# Binder swaps against an MPN domain-containing protein

The target is an MPN domain-containing protein from Gammaproteobacteria.

Target sequence: MNLLRPRIALLEYEVFMVVFLDSQHKVIAIEEMFRGSISSASVYPREVAKAVLMHNAVAVIFAHNHPSGQTDPSLADKDITHALMNALSLFDVRVLDHFIFGAGPTVSMAERGML

Starting binder sequence: MEEEEELEREARRLFERMKRYFFAFLGAAISSGREDEEIQEFLSLFLRAYEYLSAYKRGRISAEEALRKIREVSSASDSLPASNPEFRRFLRRR

Structure prediction before any mutation:
């Protein structure tokens, strides 16, 4: 159980977060960029790309929650992750991982071989 | 063989502990709208541990070196200022 931030575990909706990293993979910034059902219709690669350029990030980590508590990546999660990877590759920005958290253990899509 | 597996298990145990803190602090940063320097430092230390474990999985370093490096970053994260109440709560957990 994550005791530091019970408020994110209490959210009734999905939030999509981006961790922006510099060339030494130090954290530059963390932003919540989208809310609601996470899909290609609600996550906009151009907005992520704009934020990446604004922060001068060279790598990112994505994270979002499932209000249901289930942490298995959905087909939509895979689709949007790959769309973002494709968009960011045009700027030589690497997506290191996508974490999904809920009630159980957090899932790394990279550890699951989904990137 | 058995020693290598034991070293890997310990490295993964430390990494999973840091991963729990990473998600707690990520949630804290989002909920507060703040990006405390201490929170950013912890997240950066976790990412170093992530890279050491990745290097081990890719065969670039040994289990012994991965454990040594992950212990270093885990210890550094434990030494972050005690004035952060969220950090103190996690530091009391196993």
């Amino acid at each position: 159980m994550n005791l530091l931030r019970p408020r994110i575990a209490l959210l009734e909706y999905e939030v999509f977060m981006v961790v922006f990293l510099d060339s030494q993979h130090k954290v530059i910034a963390i932003e919540e960029m989208f809310r609601g059902s996470i899909s290609s219709a609600s996550v906009y690669p151009r907005e992520v790309a704009k934020a990446v350029l604004m922060h001068n990030a060279v790598a990112v980590i994505f994270a979002h929650n499932h209000p249901s508590g289930q942490t298995d990546p959905s087909l939509a999660d895979k689709d949007i992750t790959h769309a973002l990877m494709n968009a960011l590759s045009l700027f030589d920005v690497r997506v290191l991982d996508h974490f999904i958290f809920g009630a159980g253990p957090t899932v790394s899509m990279a550890e699951r071989g989904m990137l | 063989m058995e020693e290598e597996e034991e070293l890997e298990r310990e490295a993964r145990r430390l990494f999973e502990r840091m991963k729990r803190y990473f998600f707690a602090f990520l949630g804290a940063a989002i909920s507060s709208g703040r990006e405390d320097e201490e929170i950013q430092e912890f997240l950066s230390l976790f990412l170093r541990a992530y890279e050491y474990l990745s290097a081990y999985k890719r065969g670039r370093i040994s289990a012994e070196e991965a454990l040594r490096k992950i212990r270093e970053v885990s210890s550094a994260s434990d030494s972050l200022p005690a004035s952060n109440p969220e950090f103190r709560r996690f530091l009391r957990r196993r």

Every structure and binding outcome here is predicted by computation, not measured.

## The binder's first two helices

Is binding impaired by p.Ser32Asp/p.Tyr50Leu?

Prediction: Yes, it is impaired relative to the reference, the best design so far, which for now is the starting binder. Binder Ser32, in helix 1, has no lasting target contact. Tyr50, in helix 2, lies against target Asp97 and hydrogen-bonds to it and to the Leu96 backbone. The candidate cannot be placed reliably on the target. Leucine's side chain forms no hydrogen bonds, a plausible cause, although Asp32 may contribute.

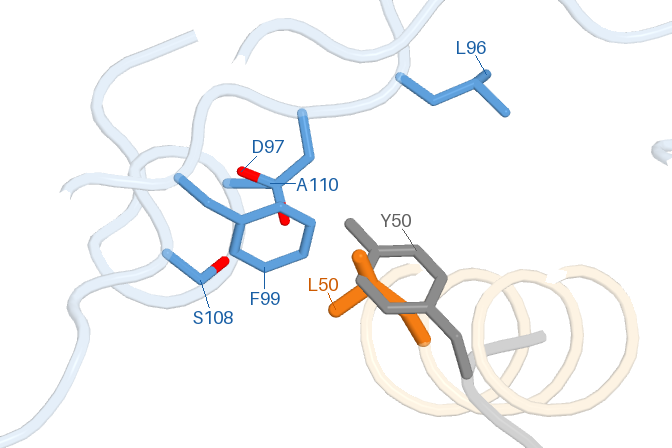
The p.Tyr50Leu swap near target Leu96, Asp97 and Phe99, with the old side chain gray, the new one orange and target residues blue. In every panel, a dashed line is a polar contact in that particular model; some don't hold up in repeat predictions, and the text doesn't count them.

For binding to the target, is p.Ala28Ser/p.Phe46Leu an upgrade or a downgrade?

Prediction: A downgrade, with no dependable binding geometry. In the reference, binder Ala28 in helix 1 makes no consistent contact, and Phe46 in helix 2 only grazes target Phe99. Such slight contacts do not explain the loss, and neither swap can be blamed alone.

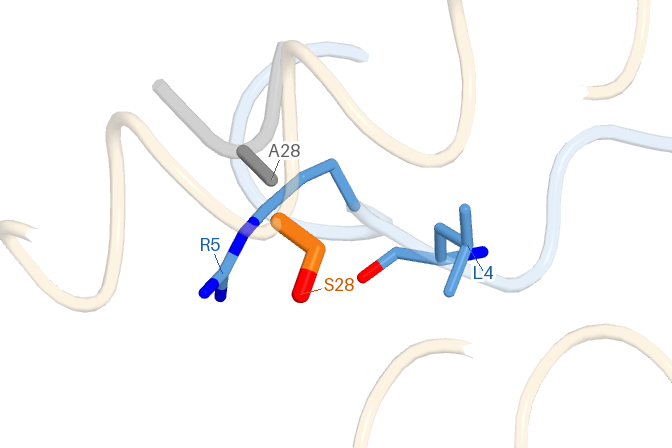
The p.Ala28Ser swap near target Leu4 and Arg5, with the candidate overlaid on the earlier pose.

Does p.Arg58Asp reduce the binder's affinity for the target?

Prediction: No, affinity seems steady, though the candidate's placement is uncertain. Binder Arg58, in helix 2, has no regular partner on the target, which may be why reversing its charge matters little. The reference is unchanged.

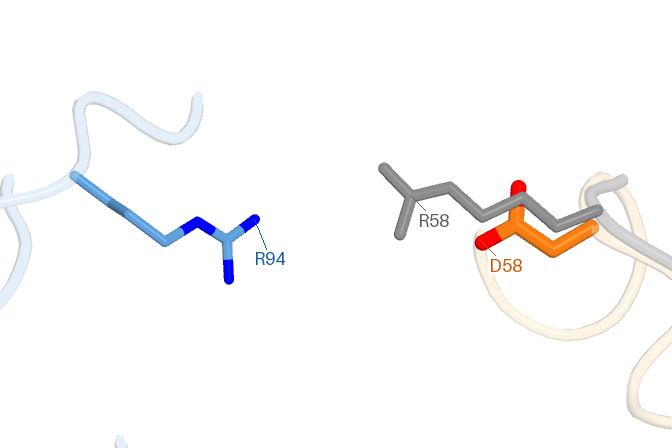
The p.Arg58Asp swap near target Arg94.

Would p.Phe23Gln/p.Ala28Gln leave the binder binding any differently from the reference?

Prediction: Yes, more weakly. Binder Phe23, in helix 1, nestles against target Phe99, Phe101 and Thr106, whereas Ala28 has no stable contact. No trustworthy pose emerges for the candidate. Putting a polar amide against that aromatic patch is the likelier cause, but the two swaps are not separated.

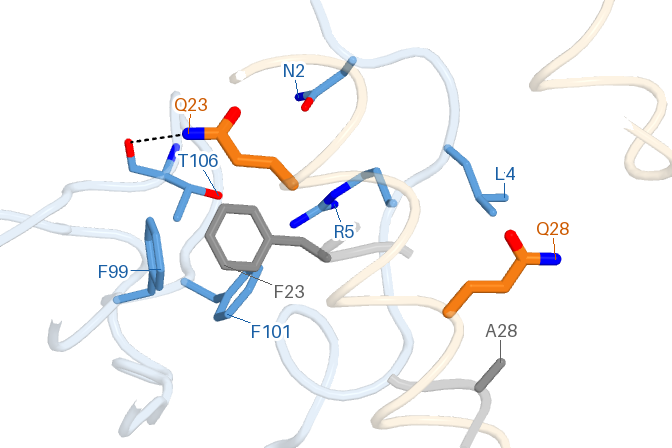
The p.Phe23Gln/p.Ala28Gln swaps with target Leu4, Arg5, Phe99, Phe101 and Thr106.

## Helix 1 and the loop that follows

Is binding impaired by p.Ala24Leu?

Prediction: No, it is preserved. Binder Ala24, in helix 1, has no persistent contact, and the longer leucine just brushes target Leu4, Arg5 and Pro6. Meanwhile, binder Phe90 and Arg93 lose their hold on target Leu3. These changes near the target's N terminus appear either minor or offsetting, and the swap is not kept.

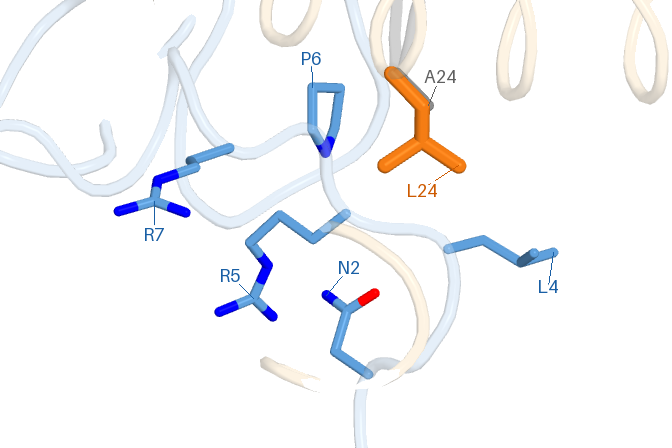
The p.Ala24Leu swap beside target Leu4, Arg5 and Pro6.

Is p.Ala28Gly/p.Glu35Leu an upgrade or a downgrade for binding?

Prediction: Neither; it is a sideways move. Binder Gly28 skims target Pro6, where alanine had no firm contact. In the binder's loop, Glu35 rests on target Ala29 and Ile30 and hydrogen-bonds to the Ile30 backbone, while Leu35 retains only nonpolar contact with Ile30. Elsewhere, binder Gln40 gains a hydrogen bond to the target's Val27 backbone, and Phe90 and Arg93 let go of target Leu3. Gains and losses may cancel, and the reference stands.

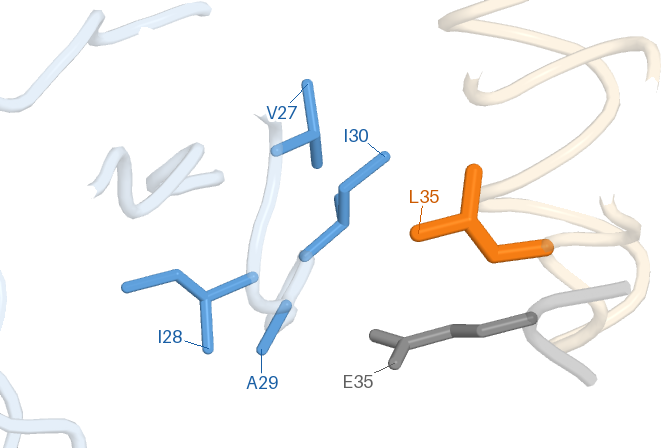
The p.Glu35Leu swap beside target Ala29 and Ile30.

Does p.Ala28Phe reduce affinity for the target?

Prediction: No, affinity seems to hold level. Like alanine, the large ring finds no lasting target partner. The pose shifts, and binder Phe90 and Arg93 again part from target Leu3. Extra bulk at position 28 apparently buys nothing, so the swap is set aside.

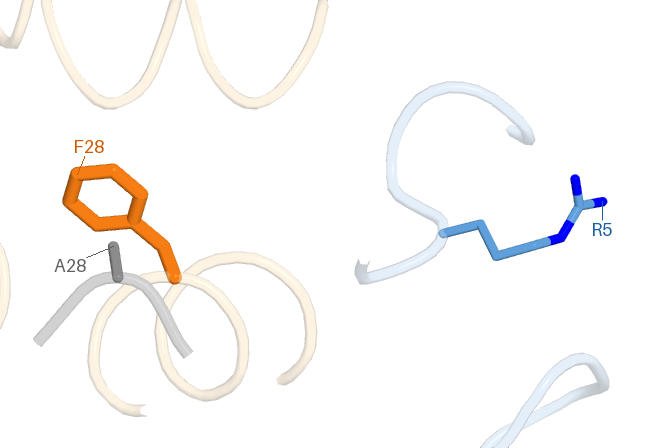
The p.Ala28Phe swap near target Arg5.

## Along the target's strands and neighboring loops

Would p.Gln40Phe change how the binder binds compared with the reference?

Prediction: Yes, it binds more strongly. Binder Gln40, in helix 2, makes only glancing contact with target Val27 and Ile28. Phenylalanine settles against Val27, Ala29 and Ile30, where a target loop runs into a strand. Its broad ring probably covers this nonpolar surface better than a polar amide can. This candidate becomes the reference.

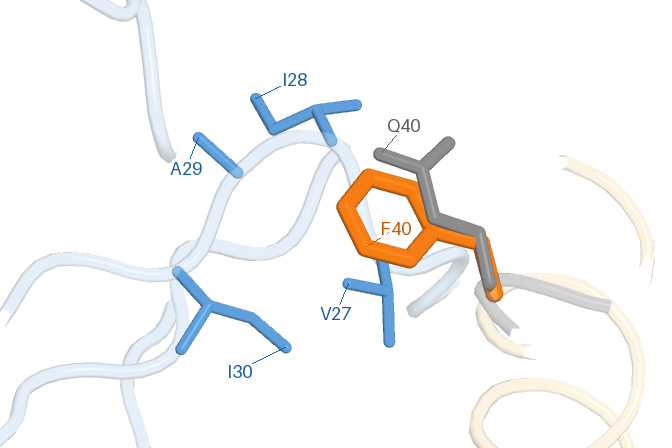
The p.Gln40Phe swap with target Val27, Ile28, Ala29 and Ile30.

Is binding impaired by p.Phe22Trp/p.Ala29Leu?

Prediction: Yes, severely, and the model finds no reliable arrangement of the two proteins. In the reference's helix 1, Phe22 sits against target Phe99 and Ala29 lightly touches target Ile30. Both replacements are nonpolar but larger, so crowding is a reasonable guess. Either or both could be responsible.

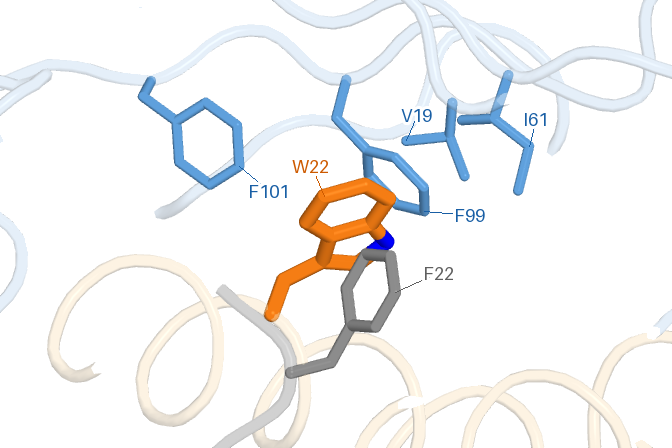
The p.Phe22Trp swap among target Val19, Ile61, Phe99 and Phe101.

For binding, is p.Tyr21Arg/p.Phe22Met an upgrade or a downgrade?

Prediction: A downgrade. In helix 1 of the reference, Tyr21 leans on target Leu4 and Phe22 on target Phe99. The candidate has no convincing pose. It trades two aromatic rings for flexible chains, one of them charged, which may fit these nonpolar partners less well. The share of each swap is unknown.

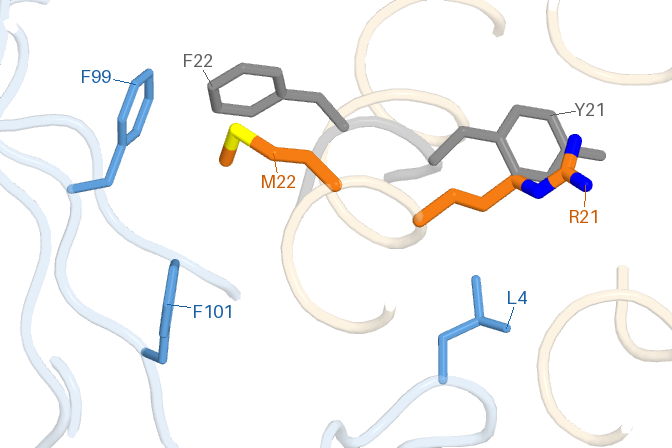
The p.Tyr21Arg/p.Phe22Met swaps with target Leu4, Phe99 and Phe101.

Does p.Phe40Arg reduce the binder's affinity?

Prediction: Yes, affinity seems to decrease. Arginine hydrogen-bonds to the backbone of target Ile28 but gives up the ring's contacts with Val27, Ala29 and Ile30. Binder Glu51 also stops resting against target His25. The new bond apparently cannot repay the lost nonpolar contact, so Phe40 stays.

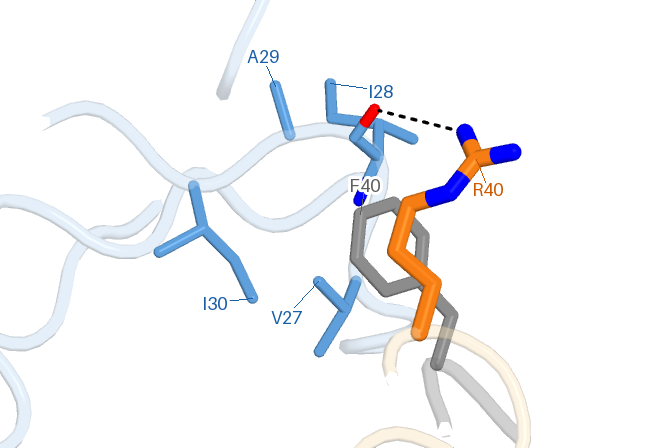
The p.Phe40Arg swap along target Val27 to Ile30.

Would p.Phe22Asn leave binding any different from that of the reference?

Prediction: Yes, far weaker, with the binder's position on the target left unresolved. A small polar amide replaces the ring that meets target Phe99. As this swap comes alone, it shows that binder position 22 matters in its own right. Together with the tryptophan and methionine candidates, it suggests a need for both nonpolar character and the right shape.

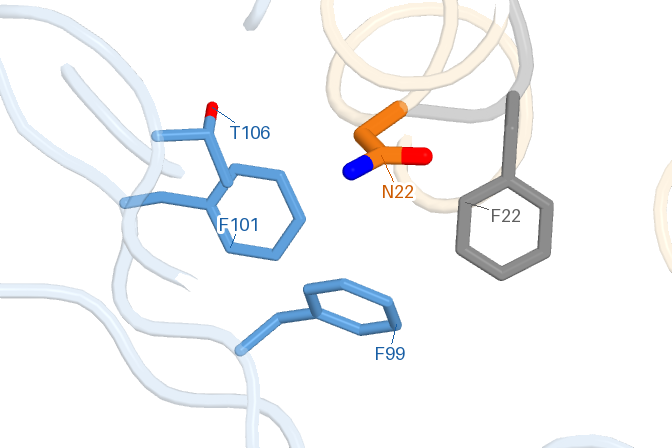
The p.Phe22Asn swap near target Phe99, Phe101 and Thr106.

Is binding impaired by p.Tyr50Arg?

Prediction: Not at all; it is enhanced. Like tyrosine, binder Arg50 hydrogen-bonds to the backbone of target Leu96 and lies against Asp97. The neutral hydrogen bond to Asp97, however, becomes a salt bridge. A long, positively charged hydrogen-bond donor seems well matched to this acidic loop, and leucine, tried earlier in a pair, offers neither charge nor donor. Arg50 joins Phe40 in the new reference.

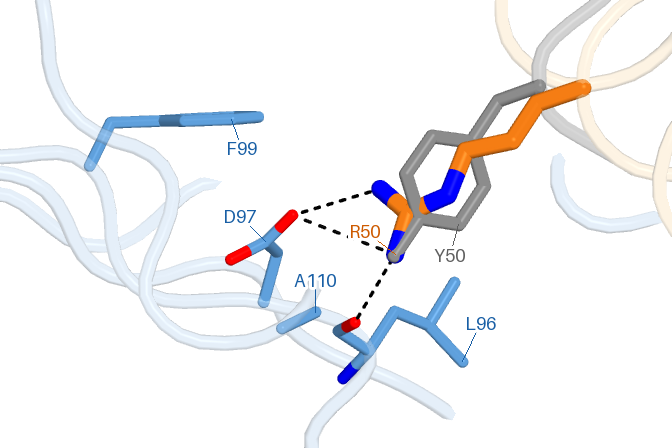
The p.Tyr50Arg swap beside target Leu96 and Asp97.

Is p.Phe40Glu an upgrade or a downgrade for binding?

Prediction: A steep downgrade. Binder Phe40 spans target Val27, Ile28, Ala29 and Ile30 in this reference, but with glutamate no credible complex forms in the model. Burying a carboxylate against nonpolar residues is probably costly. Glutamine, arginine and glutamate all fall short of phenylalanine here, pointing to a preference for nonpolar bulk.

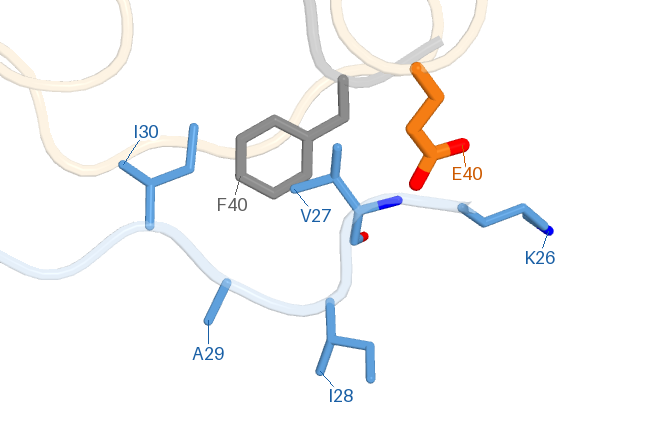
The p.Phe40Glu swap along target Lys26 to Ile30.

## Around the target's N-terminal stretch

Does p.Phe90Thr reduce affinity for the target?

Prediction: No, affinity seems much the same. Binder Phe90, in helix 4, has only a faint contact with target Leu3 in this reference, and the smaller threonine sits against Leu4 instead. An aromatic ring seems unnecessary here. The swap is not carried forward.

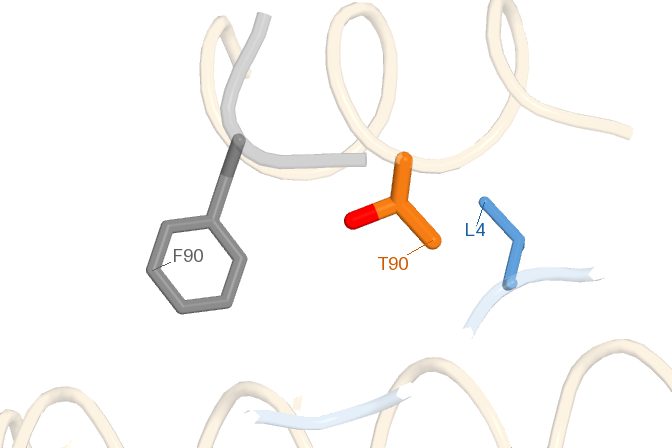
The p.Phe90Thr swap near target Leu4, with the old binder overlaid on the new pose.

Would p.Gly27Ala/p.Ser31Val leave the binder binding any differently from the reference?

Prediction: Yes, more strongly. In helix 1, binder Gly27 skirts target Pro6, Arg7 and Ile8, whereas Ala27 meets target Phe101. Binder Ser31 lies against target Arg7, and Val31 against Ile8. The pose shifts: binder Leu26 gains contact with target Phe99, and binder Ile30 leaves target Met17 and reaches Val15 and His64. Modest nonpolar additions may seat the helix more snugly, and alanine also favors a helix more than glycine does. Neither swap can be credited alone, and both are kept.

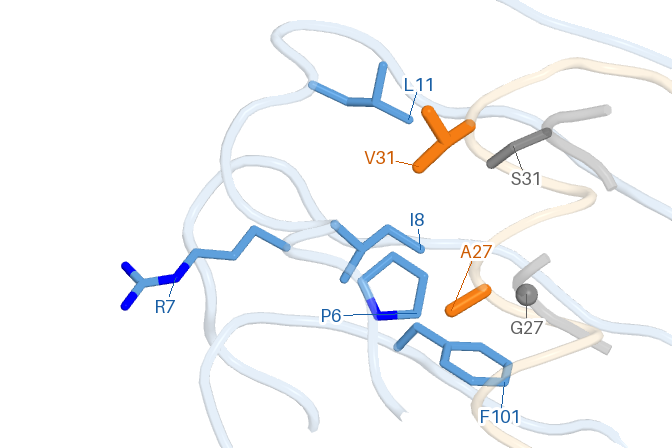
The p.Gly27Ala/p.Ser31Val swaps with target Pro6, Arg7, Ile8 and Phe101.

## The assembled interface

The best design overall carries p.Gly27Ala/p.Ser31Val/p.Gln40Phe/p.Tyr50Arg. It is predicted to bind far better than the starting binder, and its interface is modelled with confidence.

Final binder sequence: MEEEEELEREARRLFERMKRYFFAFLAAAIVSGREDEEIFEFLSLFLRAREYLSAYKRGRISAEEALRKIREVSSASDSLPASNPEFRRFLRRR

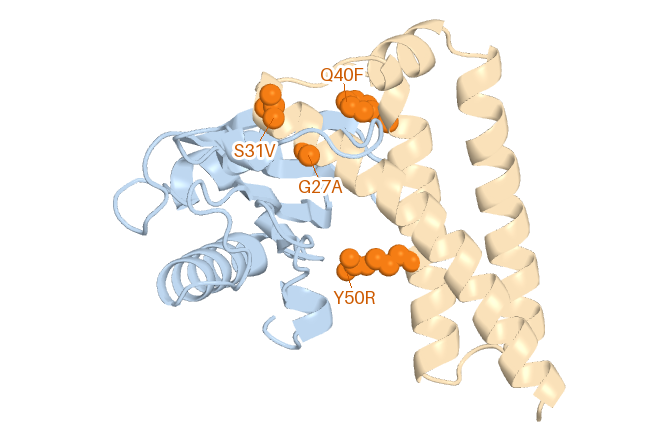
The whole final complex, with the target pale blue, the binder pale orange and side chains that differ from the start as orange spheres.

## What the target wants from a binder

In helix 1, the predictions favor a nonpolar face over target Phe99 and Phe101, formed by binder Phe22, Phe23, Leu26 and Ala27. The evidence is clearest for Phe22, since Phe23 is changed only in a pair. Farther along, compact nonpolar side chains are favored: binder Val31 meets target Ile8, and binder Ile30 fits among target Ile8, Val15, Ala63, His64, Asn65 and Phe101.

In helix 2, they favor a large nonpolar ring at position 40 to cover target Val27 through Ile30, and arginine at position 50 to pair with target Asp97 and the Leu96 backbone.

Other modelled contacts go untested by swaps. Binder Leu47 rests on target Leu21 and Ile61, Ser44 hydrogen-bonds to the target's Val27 backbone, Glu51 hydrogen-bonds to target His25, and Lys19 forms a salt bridge with target Glu111.

The predictions argue against polar or charged side chains at binder position 40, asparagine at 22 and, less certainly, enlarging 22 and 29 together or removing the hydrogen-bond donor at 50. The single swaps tried at positions 24, 28, 58 and 90 change little, so the expected gains lie in covering the target's nonpolar patches and matching the charge of its Asp97.